# Design review: a nanobody against a helix-hairpin-helix protein

## The starting design and how it sits

The starting design is a nanobody (VHH) directed at a helix-hairpin-helix domain-containing protein from a Gammaproteobacteria bacterium. Every structure here is computed, and every effect on binding is a judgement from how a prediction model scores the interface, not a measurement.

Target: MKLISQSAVLATFLFSATLNASPVNINTASASDIAKSLSGIGMSKAQQVVKYRQKNGNFQNAADIVLVKGIGSSTYEKNKADILIK

Starting nanobody: QVQLVESGGGVVQPGRSLRLSCAASGSLDGLIKIGWYRQAPGKQRELVASIIVELSSINYADSVKGRFTISRDNSKNTMYLQMNSLKPEDTAVYYCYATLRDAAGGPDSEPILYWGQGTQVTVSS

Computed backbone of the complex, before any changes:
């Protein structure tokens, strides 16, 4: 009985670890990778990131992600350490 | 609708200074980014300096770092570019620009980019 409880607790820790943001290059990554890597950016917003760079060229500054439809300053601040341009 | 009008361009000798102004008219509600681009004859338009307003994030092109300073006077809806130690390579038409998100359209509205008409800066001996 205790081993089953320990396995449930371990799964909770693994679930928490999988929710952490991770670095991603917004000039080269796919929408899927952007959505997996950045907190508060799902597939729809990640597709807008890719559309923006296709229309406007590569991001020259990470903070310029706030120019993407649906992405604002609070989302940028959450992720700024993980938003790479090179 | 936003209109941007640049002023302060001119002809100066190398090593001298100019200050460009960009006056905005209309509502700046939803302002995201303001800045300056320049375009020399036969060259692509390039970023000079910019501000992401809510973040106070300022960026300069490598070619102007330490010589140019972007600033803003919020009470008059005016942005400035102080250009010191001017070089012949700085000769270009300078454009101010602003990106706004429509405040009435909500946080998911498509941002709109506005350009000024440009002001000529010529640096020659």
């Amino acid at each position: 009985m205790k081993l089953i409880s320990q396995s449930a607790v371990l799964a909770t820790f693994l679930f928490s670890a999988t929710l952490n943001a991770s670095p991603v290059n917004i000039n080269t990554a796919s929408a899927s990778d952007i959505a997996k890597s950045l907190s508060g950016i799902g597939m729809s917003k990640a597709q807008q990131v890719v559309k923006y760079r296709q229309k406007n060229g590569n991001f020259q500054n990470a903070a310029d992600i706030v120019l993407v439809k649906g992405i604002g300053s609070s989302t940028y601040e959450k992720n700024k350490a993980d938003i790479l341009i090179k | 609708q936003v209109q941007l009008v640049e002023s302060g361009g001119g002809v100066v000798q190398p090593g001298r200074s100019l200050r460009l102004s960009c006056a905005a008219s209309g509502s700046l509600d939803g302002l995201i980014k303001i800045g300056w681009y320049r375009q020399a004859p036969g060259k692509q338009r390039e970023l000079v300096a910019s501000i992401i307003v809510e973040l106070s994030s300022i960026n300069y092109a490598d070619s102007v770092k330490g010589r140019f300073t972007i600033s803003r006077d919020n009470s008059k809806n005016t942005m400035y570019l102080q250009m010191n130690s001017l070089k012949p390579e700085d000769t270009a038409v300078y454009y101010c620009y602003a990106t706004l998100r429509d405040a009435a359209g909500g946080p998911d509205s498509e941002p709109i980019l506005y350009w000024g008409q440009g002001t000529q800066v010529t640096v020659s001996s």

Numbering runs sequentially along each chain, without an antibody numbering scheme.

The nanobody covers two short target helices and the loop between them, Val68 to Gly72. From CDR1, Ile32 and Lys33 lie against the target's Leu67, and Lys33 forms a salt bridge with Asp64. In CDR2, Ile52 rests on the target's Val66, Glu54 hydrogen-bonds to Ser73, Leu55 lies across Ser73, Tyr76 and Glu77, and Asn59 hydrogen-bonds to Asn61. From CDR3, Thr99 meets Leu67, while Arg101 donates hydrogen bonds to the target backbone at Val66 and Val68.

Each step modifies the working design, the best one so far, and is compared with it.

## CDR3 and the target loop

The first step, A104Y in CDR3, is predicted to be tolerated, with no real gain. Neither alanine nor tyrosine makes a lasting contact with the target, so the added ring apparently has nothing to work on. Ala104 stays.

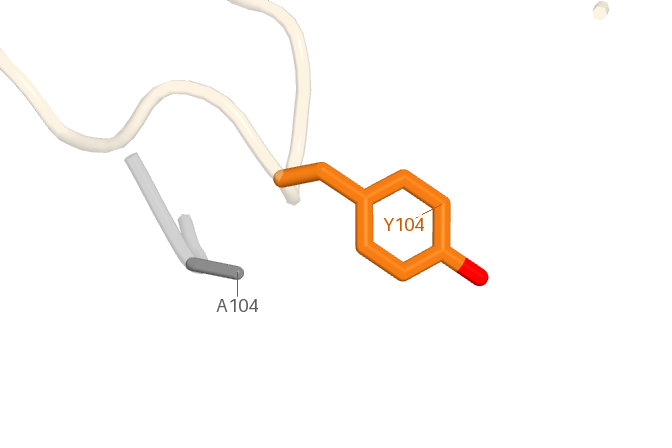
A104Y, with no target residue near enough to draw; close-ups show the old side chain in gray, the new one in orange and target residues in blue. In every panel, a dashed line is a polar contact in that particular model; the text follows the consensus of the predictions, so the two can differ.

P107V, further along CDR3, is predicted to boost binding. Proline only grazes the target's Gly70, whereas valine packs against Gly70 and Ile71 and forms a main-chain hydrogen bond with Gly70. Proline lacks a backbone NH and restricts the chain's shape, so replacing it plausibly lets CDR3 pair with the exposed backbone of this glycine-rich loop. Val107 enters the working design.

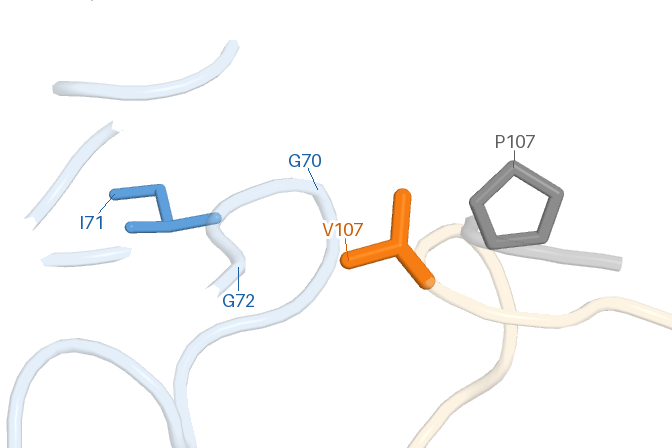
P107V beside the target's Gly70, Ile71 and Gly72.

## The helix at Ser73 and the backbone around Val68

L55F in CDR2 is inferior by the score. Phenylalanine keeps leucine's contacts with the target's Ser73, Tyr76 and Glu77 and also reaches Val66, but the binder's Glu54 stops packing against Ser73. The larger ring may gain its reach by unsettling its neighbour. Leu55 is retained.

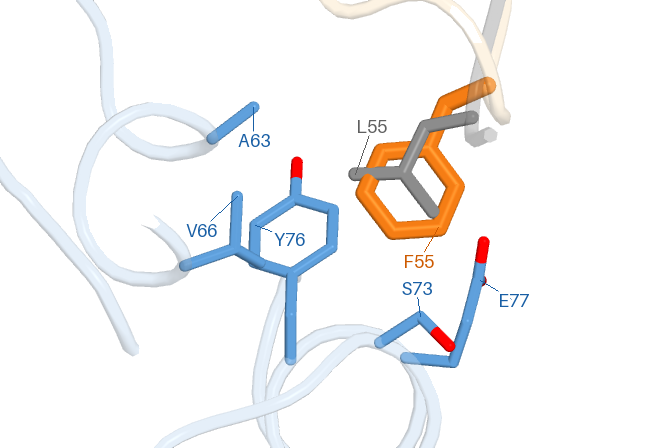
L55F with the target's Val66, Ser73, Tyr76 and Glu77.

Next door, E54L is predicted to diminish binding. Glutamate both lies against the target's Ser73 and hydrogen-bonds to it, while leucine makes only glancing contact. A hydrocarbon side chain is probably a poor match for this polar spot, and the change is dropped.

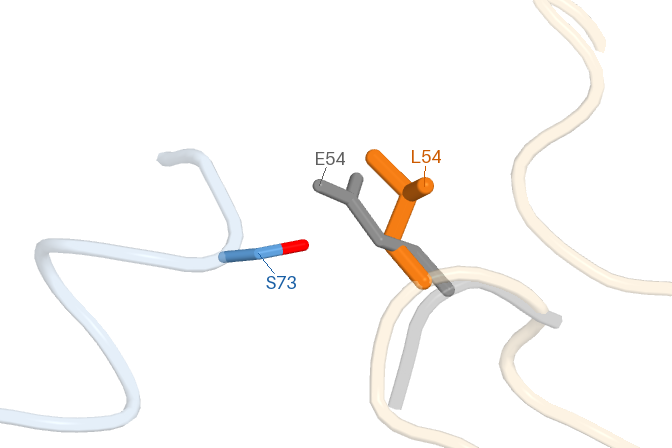
E54L next to the target's Ser73.

R101L in CDR3 is predicted to be severely damaging. In the working design, arginine hydrogen-bonds to the target backbone at Val66, Val68 and Ile71. With leucine, the model cannot place the nanobody reliably. Arginine's guanidinium group can serve several backbone carbonyls where a helix runs into a loop, and leucine's side chain has no donor to offer them. Arg101 remains.

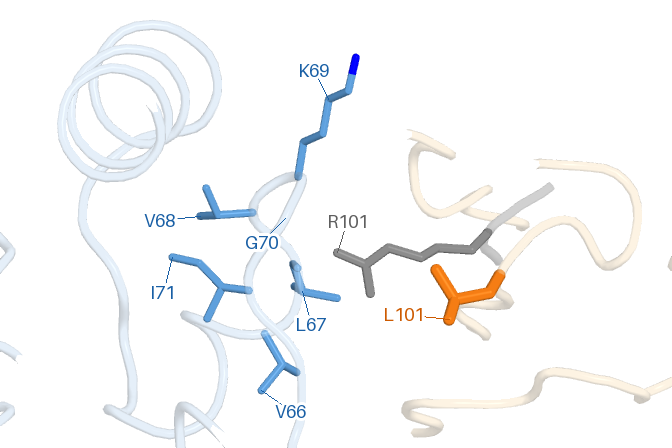
R101L with the target segment from Val66 to Ile71.

Back in CDR2, E54D comes out level by the score. The shorter aspartate loses glutamate's hydrogen bond and only brushes the target's Ser73, much as leucine does. Since the two replacements fare differently, that bond alone cannot explain the position's preference, and an acidic or polar character may matter more. The working design keeps Glu54.

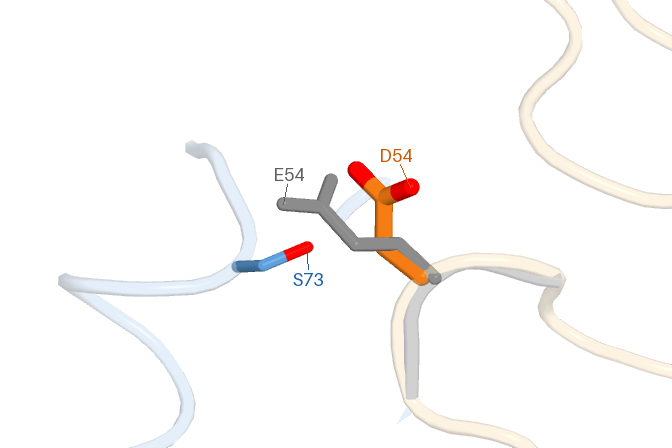
E54D next to the target's Ser73.

## The Val66 patch and the edges of the site

I52P in CDR2 is far inferior by the score. Isoleucine makes a hydrophobic contact with the target's Val66, and the proline variant has no dependable docked structure. Proline offers less side chain and may also distort the strand leading into the CDR2 loop. The change is discarded.

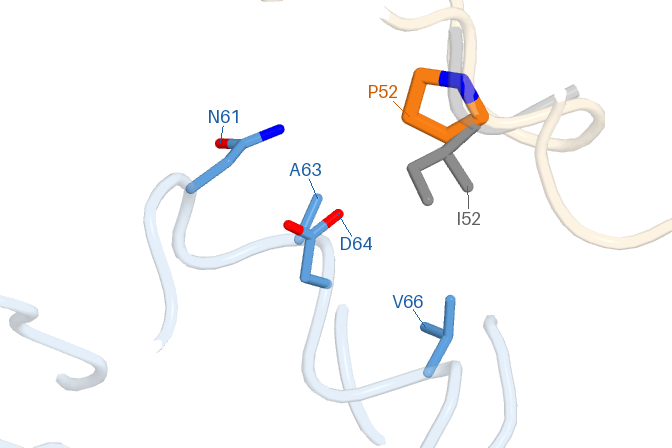
I52P laid onto the earlier design's pose, with the target's Asn61, Ala63, Asp64 and Val66.

The next step combines N59I in CDR2 with S109G and E110P in CDR3, and is predicted to diminish binding sharply. Beforehand, Asn59 rests against the target's Asn61, Ser109 skims Lys69, and Glu110 skims Gln48 and Lys69. Afterwards, the binding mode is uncertain. Losing a polar partner for Asn61 could be responsible, as could reshaping CDR3 with glycine and proline, but the effects cannot be separated. None of the changes is kept.

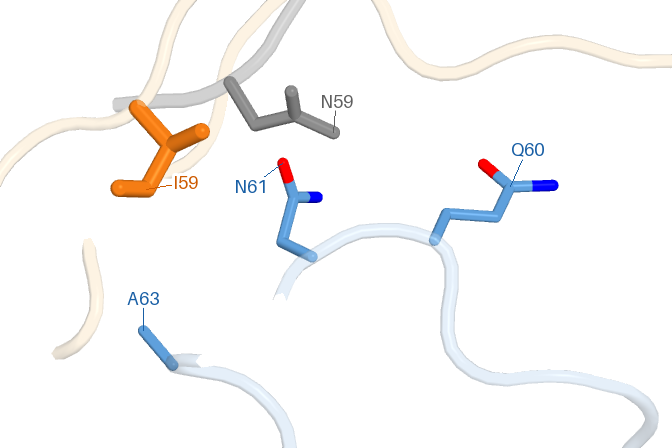
N59I near the target's Gln60, Asn61 and Ala63.

I32L in CDR1, L55D in CDR2 and S109R in CDR3 are together predicted to be very damaging. The original residues meet the target at Leu67, the Ser73 helix and, lightly, Lys69, respectively. The variant yields no trustworthy complex. Aspartate would bring negative charge near the target's Glu77, and arginine positive charge near Lys69. Either repulsion is plausible, though no single change can be blamed, and the set is dropped.

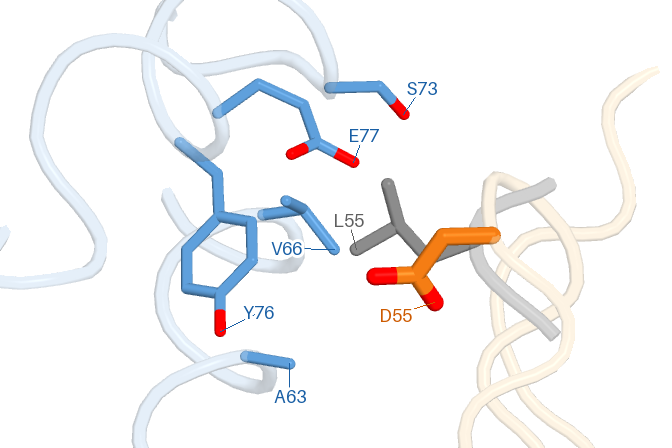
L55D laid onto the earlier design's pose, with the target's Val66, Ser73, Tyr76 and Glu77.

A step joining E54Q in CDR2 with R101I and D108Y in CDR3 is greatly inferior by the score. It replaces the partner of the target's Ser73, the arginine that holds the target backbone, and an aspartate at the fringe of Lys69 and Gly70. Again the nanobody cannot be positioned with confidence. Given R101L, losing the arginine could be enough, so the step says little about the other changes. The working design is unaltered.

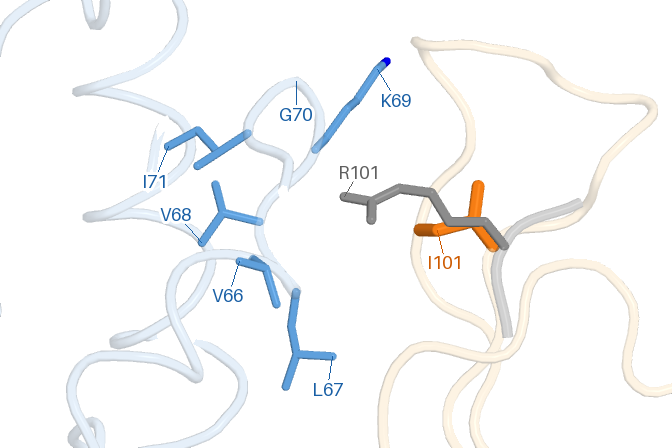
R101I laid onto the earlier design's pose, with the target segment from Val66 to Ile71.

## Around Leu67 and Tyr76

T99F in CDR3 is predicted to be advantageous. Threonine and phenylalanine both pack against the target's Leu67, so no new partner accounts for the gain. A broad nonpolar ring probably covers the leucine better than a small, partly polar side chain does. Phe99 is carried forward.

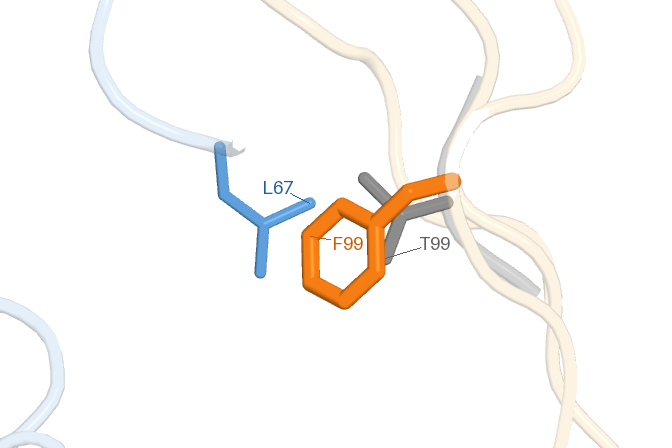
T99F against the target's Leu67.

S57I in CDR2, made along with G105V and S109A in CDR3, is superior by the score. Ser57 is in marginal contact with the target's Ala63, whereas Ile57 packs against Tyr76, whose ring suits a branched hydrocarbon. Position 105 stays clear of the target, and position 109 still only skims Lys69. The Tyr76 contact is the most visible explanation, but Ile57 is not tested alone and the other changes could influence the shape of CDR3. All three join the working design.

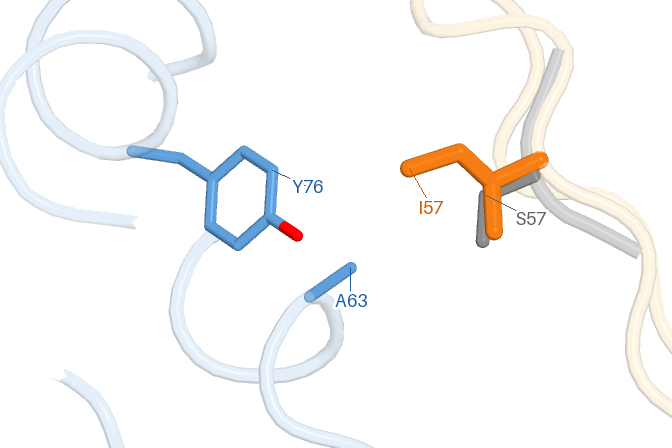
S57I with the target's Ala63 and Tyr76.

K33F in CDR1 is predicted to be damaging. Phenylalanine preserves the contact with the target's Leu67 but gives up the salt bridge to Asp64. Lysine likely suits this spot because it does both jobs, its hydrocarbon stem lying on the leucine and its charged tip meeting the aspartate. Lys33 stays.

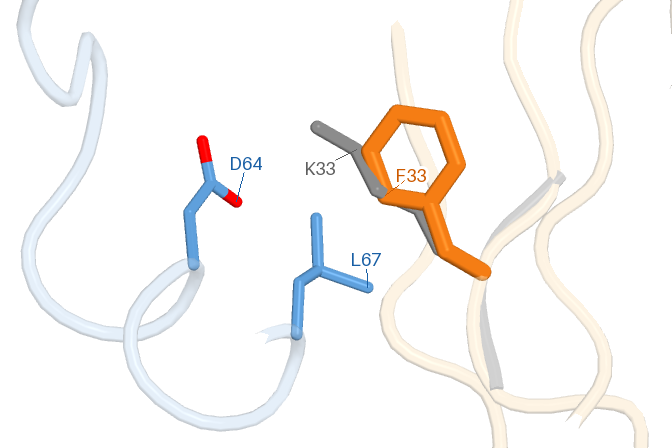
K33F with the target's Asp64 and Leu67.

## The Lys69 rim and the CDR2 face

D108W in CDR3 is predicted to leave binding about the same. Aspartate sits at the fringe of the target's Lys69 and Gly70, while tryptophan packs against both and extends to Lys45. Meanwhile, the binder's Val107 loses contact with Ile71. The gain and loss may cancel, and the change is not adopted.

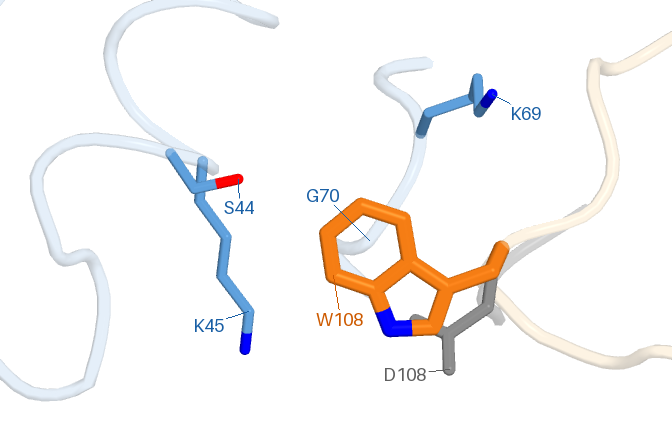
D108W with the target's Ser44, Lys45, Lys69 and Gly70.

L55S in CDR2 is inferior by the score. Serine hydrogen-bonds to the target's Glu77 but forfeits leucine's packing across Ser73, Tyr76 and Glu77. Elsewhere, the binder's Ile57 gains contact with Ala63 and Arg101 regains a backbone hydrogen bond to Ile71, while Val107 slips off Ile71. The new bonds apparently do not repay the lost packing. With phenylalanine also falling short, a medium-sized nonpolar side chain seems to fit best, and Leu55 is kept.

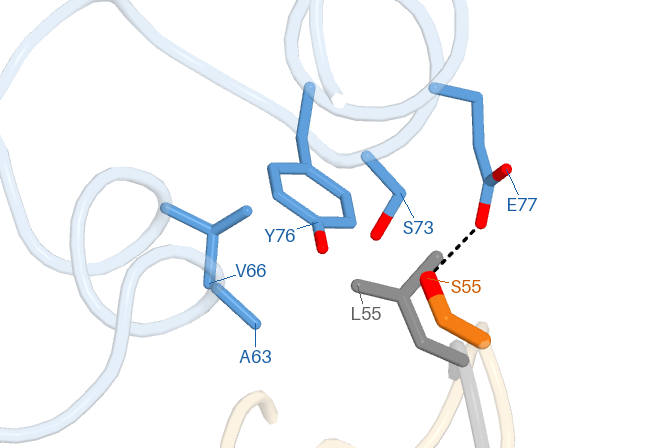
L55S with the target's Ser73, Tyr76 and Glu77.

I52G in CDR2 is predicted to diminish binding greatly. Isoleucine by now packs against the target's Ala63 as well as Val66, and glycine holds neither. The binder's Val107, over in CDR3, also loses its packing on Gly70 and Ile71, which suggests that Ile52 helps seat the whole nanobody. The change is rejected.

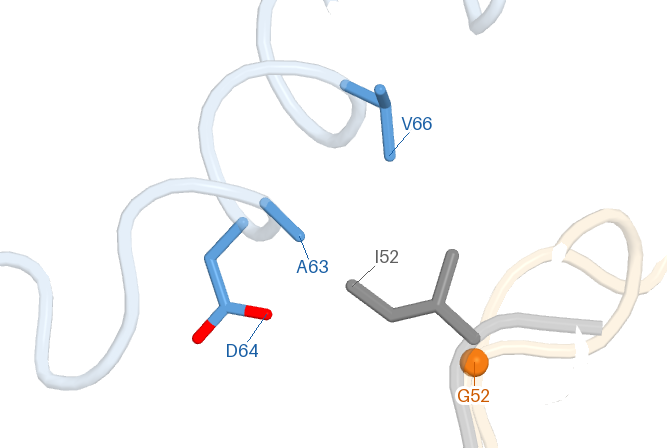
I52G with the target's Ala63, Asp64 and Val66.

At the same position, I52E is predicted to be heavily damaging. Isoleucine's fit against the target's Ala63 and Val66 gives way to an unresolved binding mode. Glutamate would put a charge on a nonpolar patch, close to the acidic Asp64. Like proline and glycine, it lacks the hydrophobic bulk that this site appears to need, so Ile52 stays.

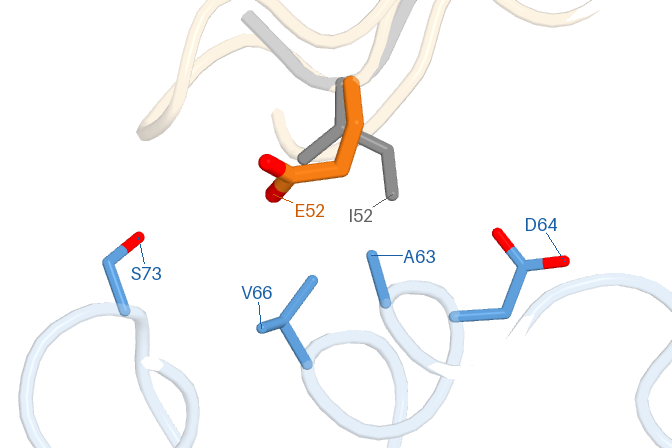
I52E laid onto the earlier design's pose, with the target's Ala63, Asp64, Val66 and Ser73.

## The resulting design

The best design overall carries S57I, T99F, G105V, P107V and S109A. It is far superior to the start by the score, and its interface is predicted with confidence.

Final nanobody: QVQLVESGGGVVQPGRSLRLSCAASGSLDGLIKIGWYRQAPGKQRELVASIIVELSIINYADSVKGRFTISRDNSKNTMYLQMNSLKPEDTAVYYCYAFLRDAAVGVDAEPILYWGQGTQVTVSS

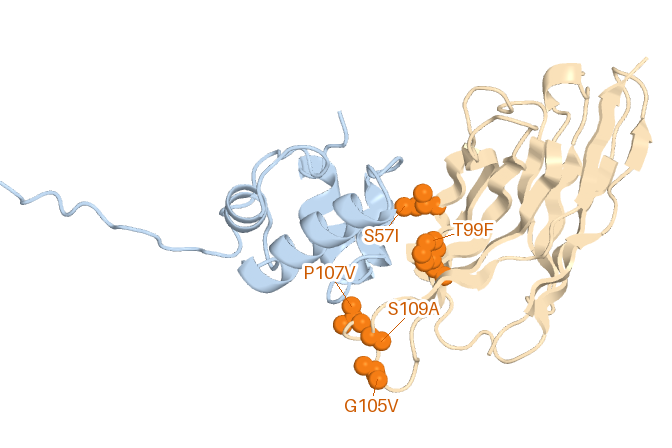
The final complex, with the target in pale blue, the binder in pale orange and the side chains that differ from the start as orange spheres.

## What this target wants from a binder

The predictions favor a hydrophobic core supported by well-placed polar groups. The binder positions most sensitive to single changes are 52, where isoleucine covers the target's Ala63 and Val66, and 101, where arginine bonds to the backbone at Val66 and Val68. The target's Leu67 takes nonpolar cover from Ile32, Phe99 and Pro111, while Lys33 both touches it and pairs with Asp64.

Along the Ser73 helix, the predictions favor leucine at binder position 55 and an acidic residue at 54. Isoleucine at 57 suits the target's Tyr76, though its support comes from a combined step. At 107, valine is preferred to proline, pairing backbones with the target's Gly70 and packing on the loop.

The changes to avoid are proline, glycine or glutamate at 52, hydrophobic replacements for Lys33, Glu54 or Arg101, and either a ring or a small polar residue at 55. Aromatic bulk at 104 or 108 brings no predicted gain, even where it adds contacts.